# Mutating a nanobody against a Methanoplanus PAS domain-containing protein

The target was a PAS domain-containing protein from Methanoplanus, and the sequence used may represent a single domain of it.

Target sequence: MDFLRKKNDQSRLYRFAFHYSPVGICIISHPDFEILEINRSFTEMVCSGADVKGKLFSSVWEKTKERDILMTGIVRNGVFGWERLKLKGPEDSGSVYLVHGVMFDDSYIMISVKIPEET

Starting nanobody: QVQLQESGGGLVQAGGSLRLSCAASGSTSDLYYRGWYRQAPGKQRELVAHSLGEVSTNYADSVKGRFTISRDNAKNTVYLQMNSLKPEDTAVYYCNADRIDDDRGLVSYWGQGTQVTVSS

Residues are numbered sequentially along each chain, not by an antibody scheme. The target site centred on a helical stretch from Lys65 to Asn77, where charged side chains surround Ile69, Met71, Thr72 and Val75, with Phe33 and Lys63 nearby.

Every structure and outcome below is a computed prediction, with no affinity measurement behind it. In each round, a script mutated the template, meaning the best nanobody so far, and the variant was compared with that template.

## 1. L52V and D98E

Leu52 in CDR2 lay against target Ile69, Thr72 and Phe80, while Asp98 in CDR3 formed a salt bridge with target Arg76. Shortening the first and lengthening the second was predicted to diminish binding sharply, and the template was kept. The variant could not be placed reliably. Both mutations preserved chemical character, so side-chain reach may have mattered.

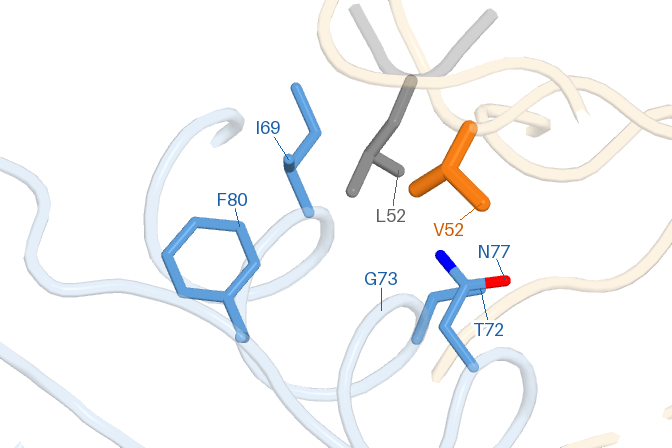
L52V is shown with target Ile69, Thr72 and Phe80, with the old side chain gray, the new one orange and target residues blue. Here and below, any dashes link polar atoms that lie close in one sampled model; some don't hold up in repeat predictions, and the text doesn't count them.

## 2. H50S

His50 in CDR2 only grazed target Asn77. Replacing it with serine was predicted to boost binding, and the variant became the template. Ser50 made no stable target contact, so the contacts did not explain the gain.

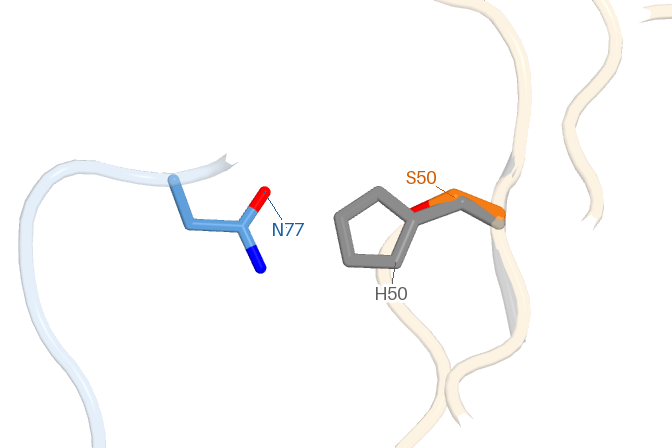
H50S is shown beside target Asn77.

## 3. T28I

Thr28 in CDR1 had no persistent contact with the target. A hydrophobic isoleucine there was predicted to be neutral and was not adopted. It also stayed clear of the target, as suits a position outside the interface.

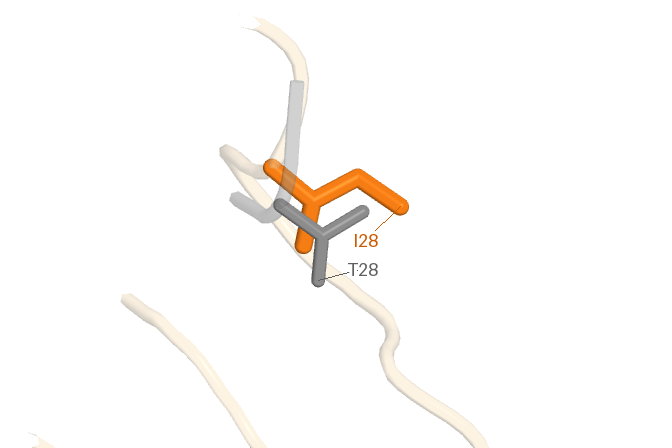
T28I is shown, with no target residue near enough to draw.

## 4. G53N and S108V

Gly53 in CDR2 brushed target Ile69, and Ser108 in CDR3 brushed target Arg76. The predicted effect of mutating both was strongly negative, so the template stood. No dependable binding mode emerged, and this round alone could not separate the added side chain at 53 from the lost hydroxyl at 108.

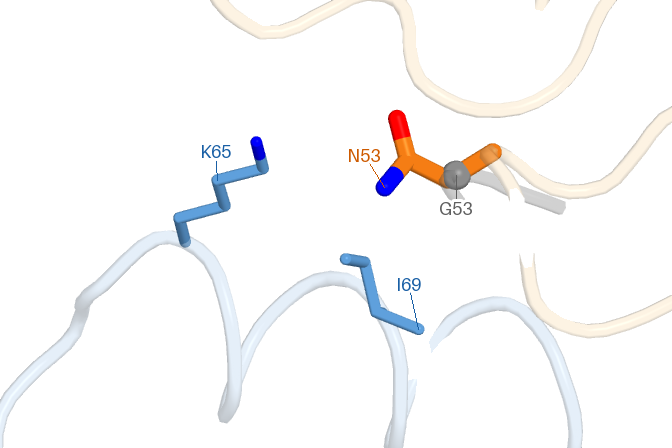
G53N is shown with target Lys65 and Ile69.

## 5. E54D, D98E and R104E

Glu54 in CDR2 and Asp98 formed salt bridges with target Lys65 and Arg76, respectively, while Arg104 in CDR3 skimmed target Pro31. The combination was expected to hurt binding and was discarded.

Asp54 lost its salt bridge, plausibly because it was shorter, and Glu104 remained peripheral. Glu98 still paired with target Arg76, but the nanobody lost the hydrogen bond from Asn96 to that arginine and the contact of Tyr33 with target Thr72. The longer acid may have unsettled its neighbours.

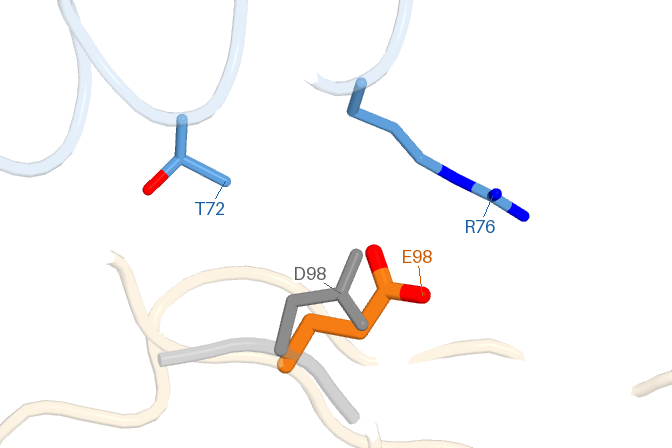
D98E is shown with target Thr72 and Arg76.

## 6. S108V

Ser108, in marginal contact with target Arg76, was now mutated alone. Valine was predicted to be highly deleterious and was not retained. It made no lasting target contact, and nanobody Asn96 lost its hydrogen bond to target Arg76, suggesting a disturbed polar network. This mutation could have sufficed to explain round 4.

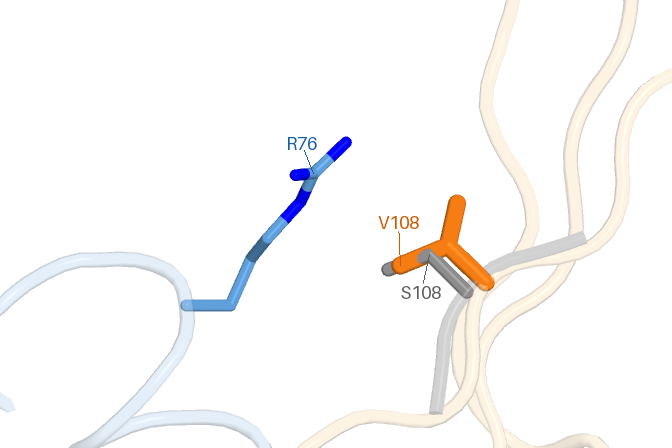
S108V is shown beside target Arg76.

## 7. G53N and V55D

Gly53 lay at the edge of target Ile69, and Val55 in CDR2 rested against target Ile69, Phe80 and Glu83. The pair of mutations was predicted to be beneficial, and both entered the template.

Asn53 now pressed against target Ile69, while Asp55 had no steady partner. Elsewhere, nanobody Asp30 gained a salt bridge with target Lys63, and Asp102 reached target Ser58. The nanobody lost the links from Tyr33 (a hydrogen bond), Leu52 and Glu54 to target Arg76, Thr72 and Lys65, respectively. The gain may have reflected this broader resettling, and neither mutation could be credited alone.

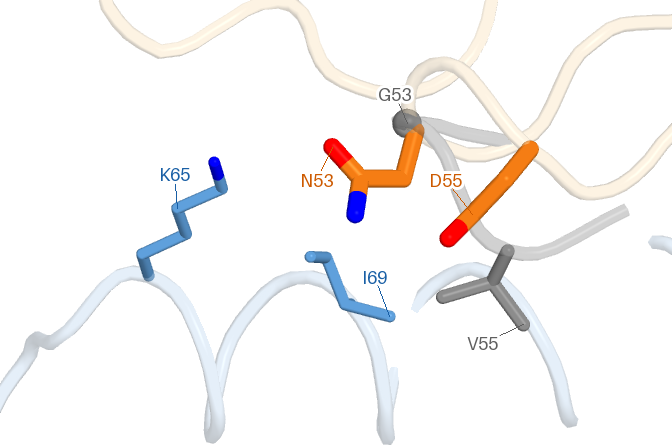
V55D and G53N are shown with target Lys65 and Ile69, with the old binder laid onto the new pose.

## 8. Y33E, N53Y and D98W

Tyr33 in CDR1 leaned on target Arg76, Asp98 paired with its charge, and Asn53 contacted target Ile69. Mutating all three was predicted to diminish binding greatly, leaving the template unchanged. The complex became uncertain. An acid at 33 evidently did not make up for the other changes, which removed the established salt bridge and added two bulky rings.

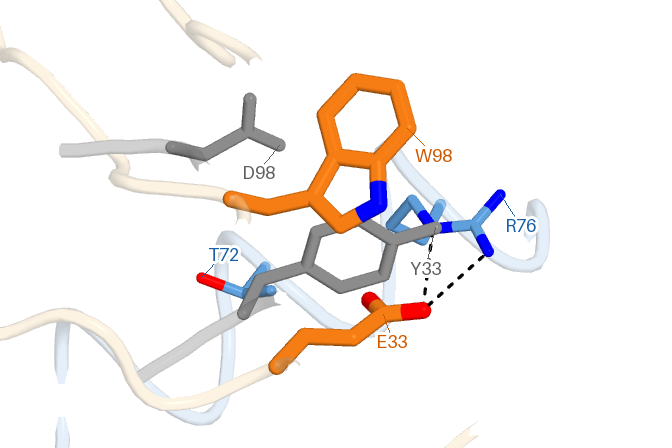
Y33E and D98W are shown with target Thr72 and Arg76.

## 9. S108V

In the current template, Ser108 hydrogen-bonded to target Arg76. The predicted effect of valine was negative, and serine stayed. Val108 only skirted the arginine, and nanobody Leu52 replaced Leu106 against target Thr72. Losing the hydroxyl probably contributed in this setting.

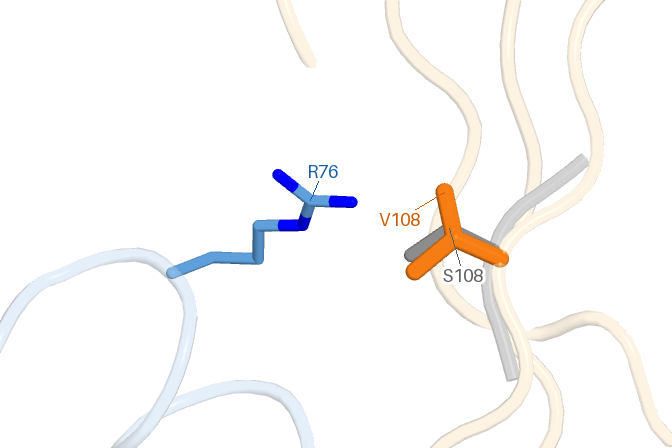
S108V is shown next to target Arg76.

## 10. D103E, R104Y and S108F

In CDR3, Asp103 lightly touched target Leu56, Arg104 grazed target Pro31 and Asp32, and Ser108 bonded to target Arg76. These mutations were expected to hurt binding severely and were dropped.

The nanobody adopted a different pose. Glu103 had no regular partner, Tyr104 made a backbone hydrogen bond with target Lys53, and Phe108 met target Arg40, Thr43 and Asp51. The new rings may have fitted the original site poorly.

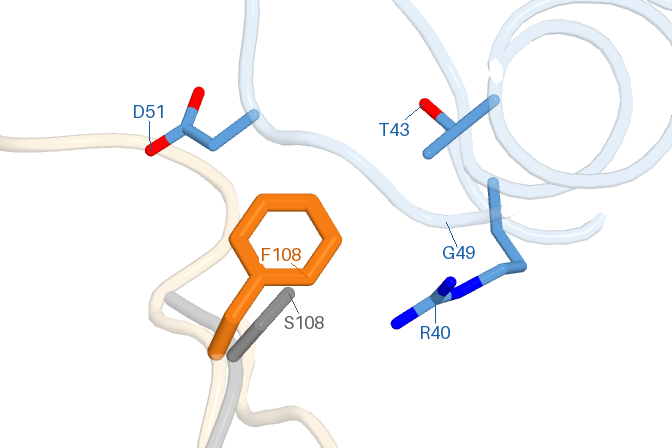
S108F is shown with target Arg40, Thr43 and Asp51, with the old binder laid onto the new pose.

## 11. S50H, N58Y and S108V

Ser50 had no stable contact, Asn58 in CDR2 brushed target Asn77, and Ser108 hydrogen-bonded to target Arg76. Together the mutations were predicted to boost binding, and all three were carried forward.

The restored His50 lay against target Arg76 and hydrogen-bonded to target Asn77, whereas Tyr58 made no steady contact and Val108 only a slight one. Nanobody Asp98 gained a hydrogen bond to target Thr72, and Leu106 withdrew from target Thr72 and Val75. The new polar bonds may have outweighed the losses, though no mutation was isolated. Set beside rounds 2, 6 and 9, this suggested that preferences at 50 and 108 depended on the surrounding sequence.

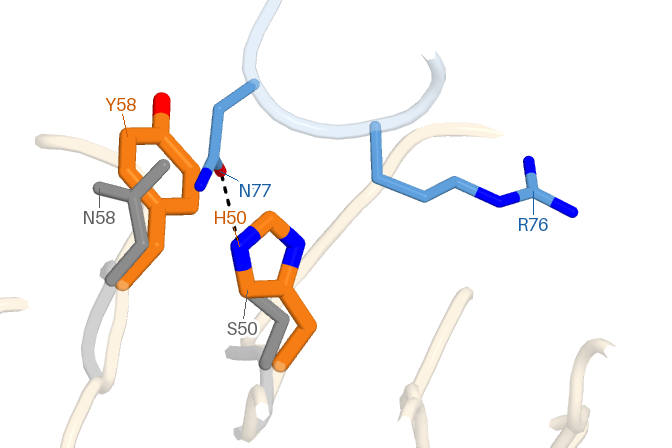
S50H and N58Y are shown with target Arg76 and Asn77.

## 12. D98E and D102E

Asp98 bound target Thr72 and Arg76, while Asp102 in CDR3 made a backbone hydrogen bond with target Ser58 and a salt bridge with target Arg67. Lengthening both acids was predicted to be strongly deleterious, and the template remained. No trustworthy complex resulted. Since charge was conserved, the position of the carboxylates probably mattered.

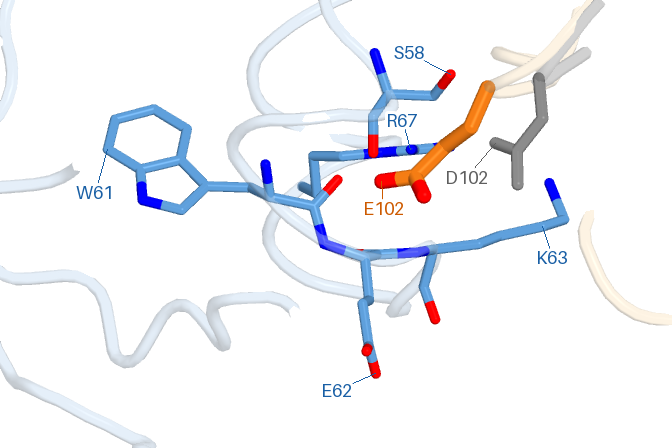
D102E is shown with target Ser58, Lys63 and Arg67, with the variant laid onto the earlier pose.

## 13. Y33W, N53R and D98A

Tyr33 and Asp98 both engaged target Thr72 and Arg76, and Asn53 hydrogen-bonded to target Lys65 while touching target Ile69. The predicted effect was markedly negative, and the variant was set aside. Its placement was unresolved. Possible causes included the lost salt bridge, a larger ring at 33 and a positive charge beside the target lysine.

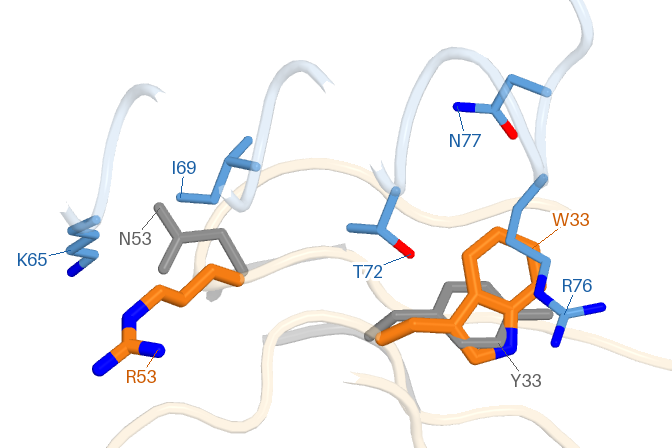
Y33W and N53R are shown with target Lys65, Ile69, Thr72 and Arg76, with the variant laid onto the earlier pose.

## 14. G105Y

Gly105 in CDR3 passed lightly over target Pro31, Asp32 and Phe33. Tyrosine alone was predicted to diminish binding drastically, so glycine was kept. No convincing arrangement was found. The loop may have lacked room for a side chain, or needed a backbone shape favoured by glycine.

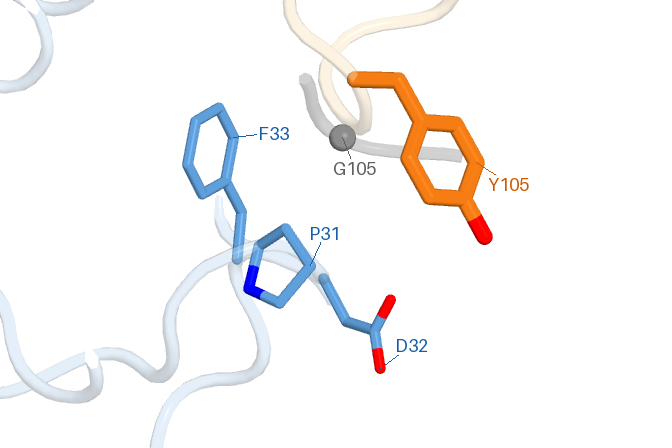
G105Y is shown with target Pro31, Asp32 and Phe33.

## 15. Y32F and G105S

Tyr32 in CDR1 lay across target Lys65, Asp68 and Ile69, and Gly105 bordered target Pro31 to Phe33. This pair was expected to hurt binding badly and was not adopted. The pose was again uncertain. Even serine may have been unsuitable at 105, although the missing hydroxyl at 32 could also have been responsible.

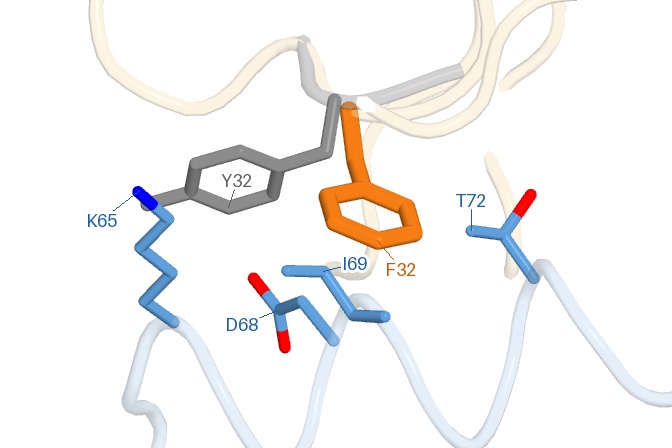
Y32F is shown with target Lys65, Asp68 and Ile69, with the variant laid onto the earlier pose.

## 16. Y32P and N53A

Tyr32 and Asn53 both contacted target Lys65 and Ile69, with Tyr32 also reaching target Asp68. Their replacement was predicted to be very deleterious, and the template held. No reliable interface formed, perhaps because a ring and a hydrogen-bonding amide were removed together while proline constrained CDR1.

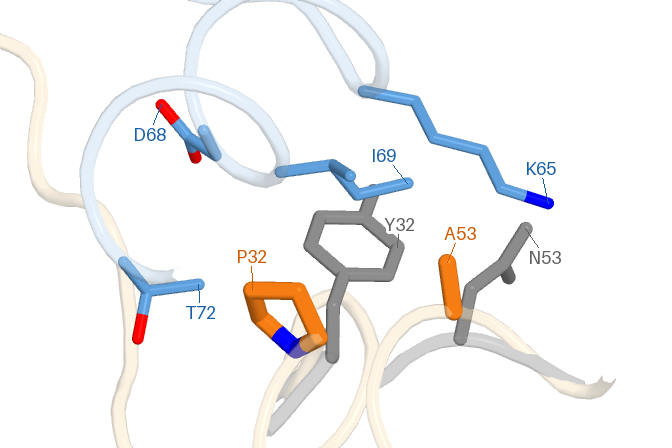
Y32P and N53A are shown with target Lys65, Asp68 and Ile69, with the variant laid onto the earlier pose.

## 17. D98W and I100D

Asp98 held target Thr72 and Arg76. Ile100 in CDR3 nestled among target Phe33, Asp68, Met71 and Thr72, with a backbone hydrogen bond to target Lys63. The predicted effect was heavily negative, and neither mutation was kept. The nanobody had no well-defined position, plausibly because one acid was taken from an arginine and another was placed in a partly hydrophobic, already acidic patch.

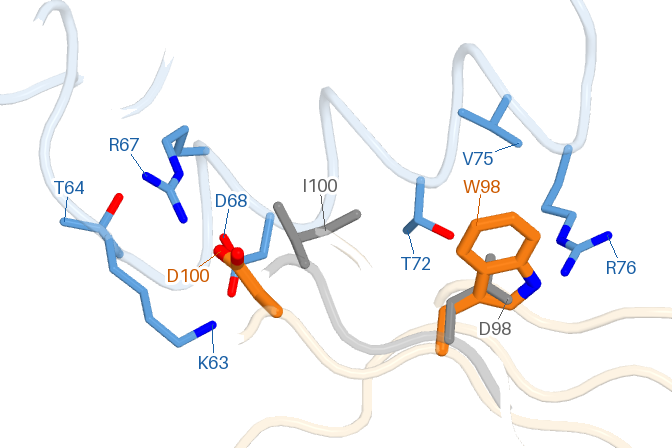
I100D and D98W are shown with target Asp68, Thr72 and Arg76, with the variant laid onto the earlier pose.

## 18. I100R

Ile100, seated against target Phe33, Asp68, Met71 and Thr72, was here changed alone. Arginine was predicted to diminish binding substantially and was rejected. No credible pose remained, despite the opposite charge of target Asp68. Together with round 17, this suggested that the patch suited a compact hydrophobic residue better than either charge.

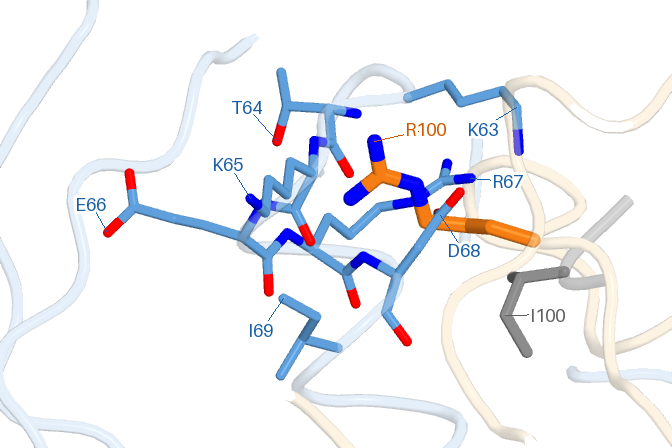
I100R is shown with target Lys63, Arg67 and Asp68, with the variant laid onto the earlier pose.

## What the predictions favoured

The best design came from round 11. It carried G53N, V55D, N58Y and S108V, had a confidently modelled interface, and was predicted to bind far better than the starting nanobody.

Final nanobody: QVQLQESGGGLVQAGGSLRLSCAASGSTSDLYYRGWYRQAPGKQRELVAHSLNEDSTYYADSVKGRFTISRDNAKNTVYLQMNSLKPEDTAVYYCNADRIDDDRGLVVYWGQGTQVTVSS

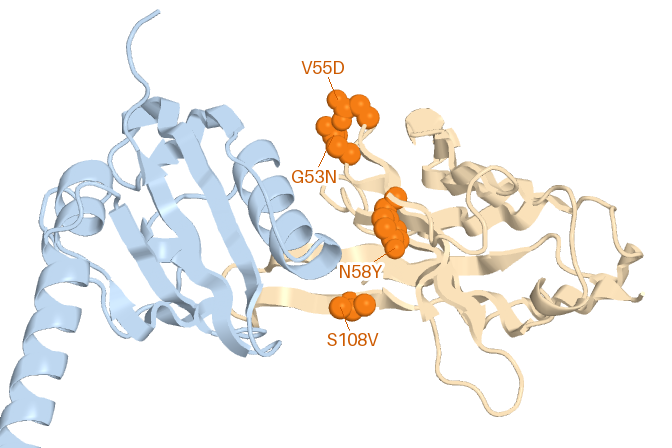
The final complex is shown with the target pale blue, the binder pale orange and side chains differing from the start as orange spheres.

The predictions favoured a hydrophobic anchor flanked by short acids. Nanobody Ile100 covered target Phe33 and Met71, while Asp98, Asp102 and Asp30 paired with target Arg76, Arg67 and Lys63, respectively, although Asp30 also sat near the like charge of target Asp68. Every replacement of Asp98 accompanied a predicted loss, but none was tested alone.

Target Arg76 was further surrounded by aromatic and polar groups from nanobody Tyr33, framework Tyr37 and His50, the last also bonding to target Asn77. Target Ile69 was covered by nanobody Tyr32, Leu52 and Asn53, whose small polar side chain was paired with target Lys65. At the far edge, the backbone of nanobody Leu106 bonded to that of target Pro31, next to nanobody Gly105.

The clearest changes to avoid were a charge at nanobody position 100 and bulk at 105. Evidence from combined mutations also argued against longer acids at 98 and 102 and against replacing the tyrosines at 32 and 33. Positions 50 and 108 had no fixed preference, and were best judged together with the rest of the interface.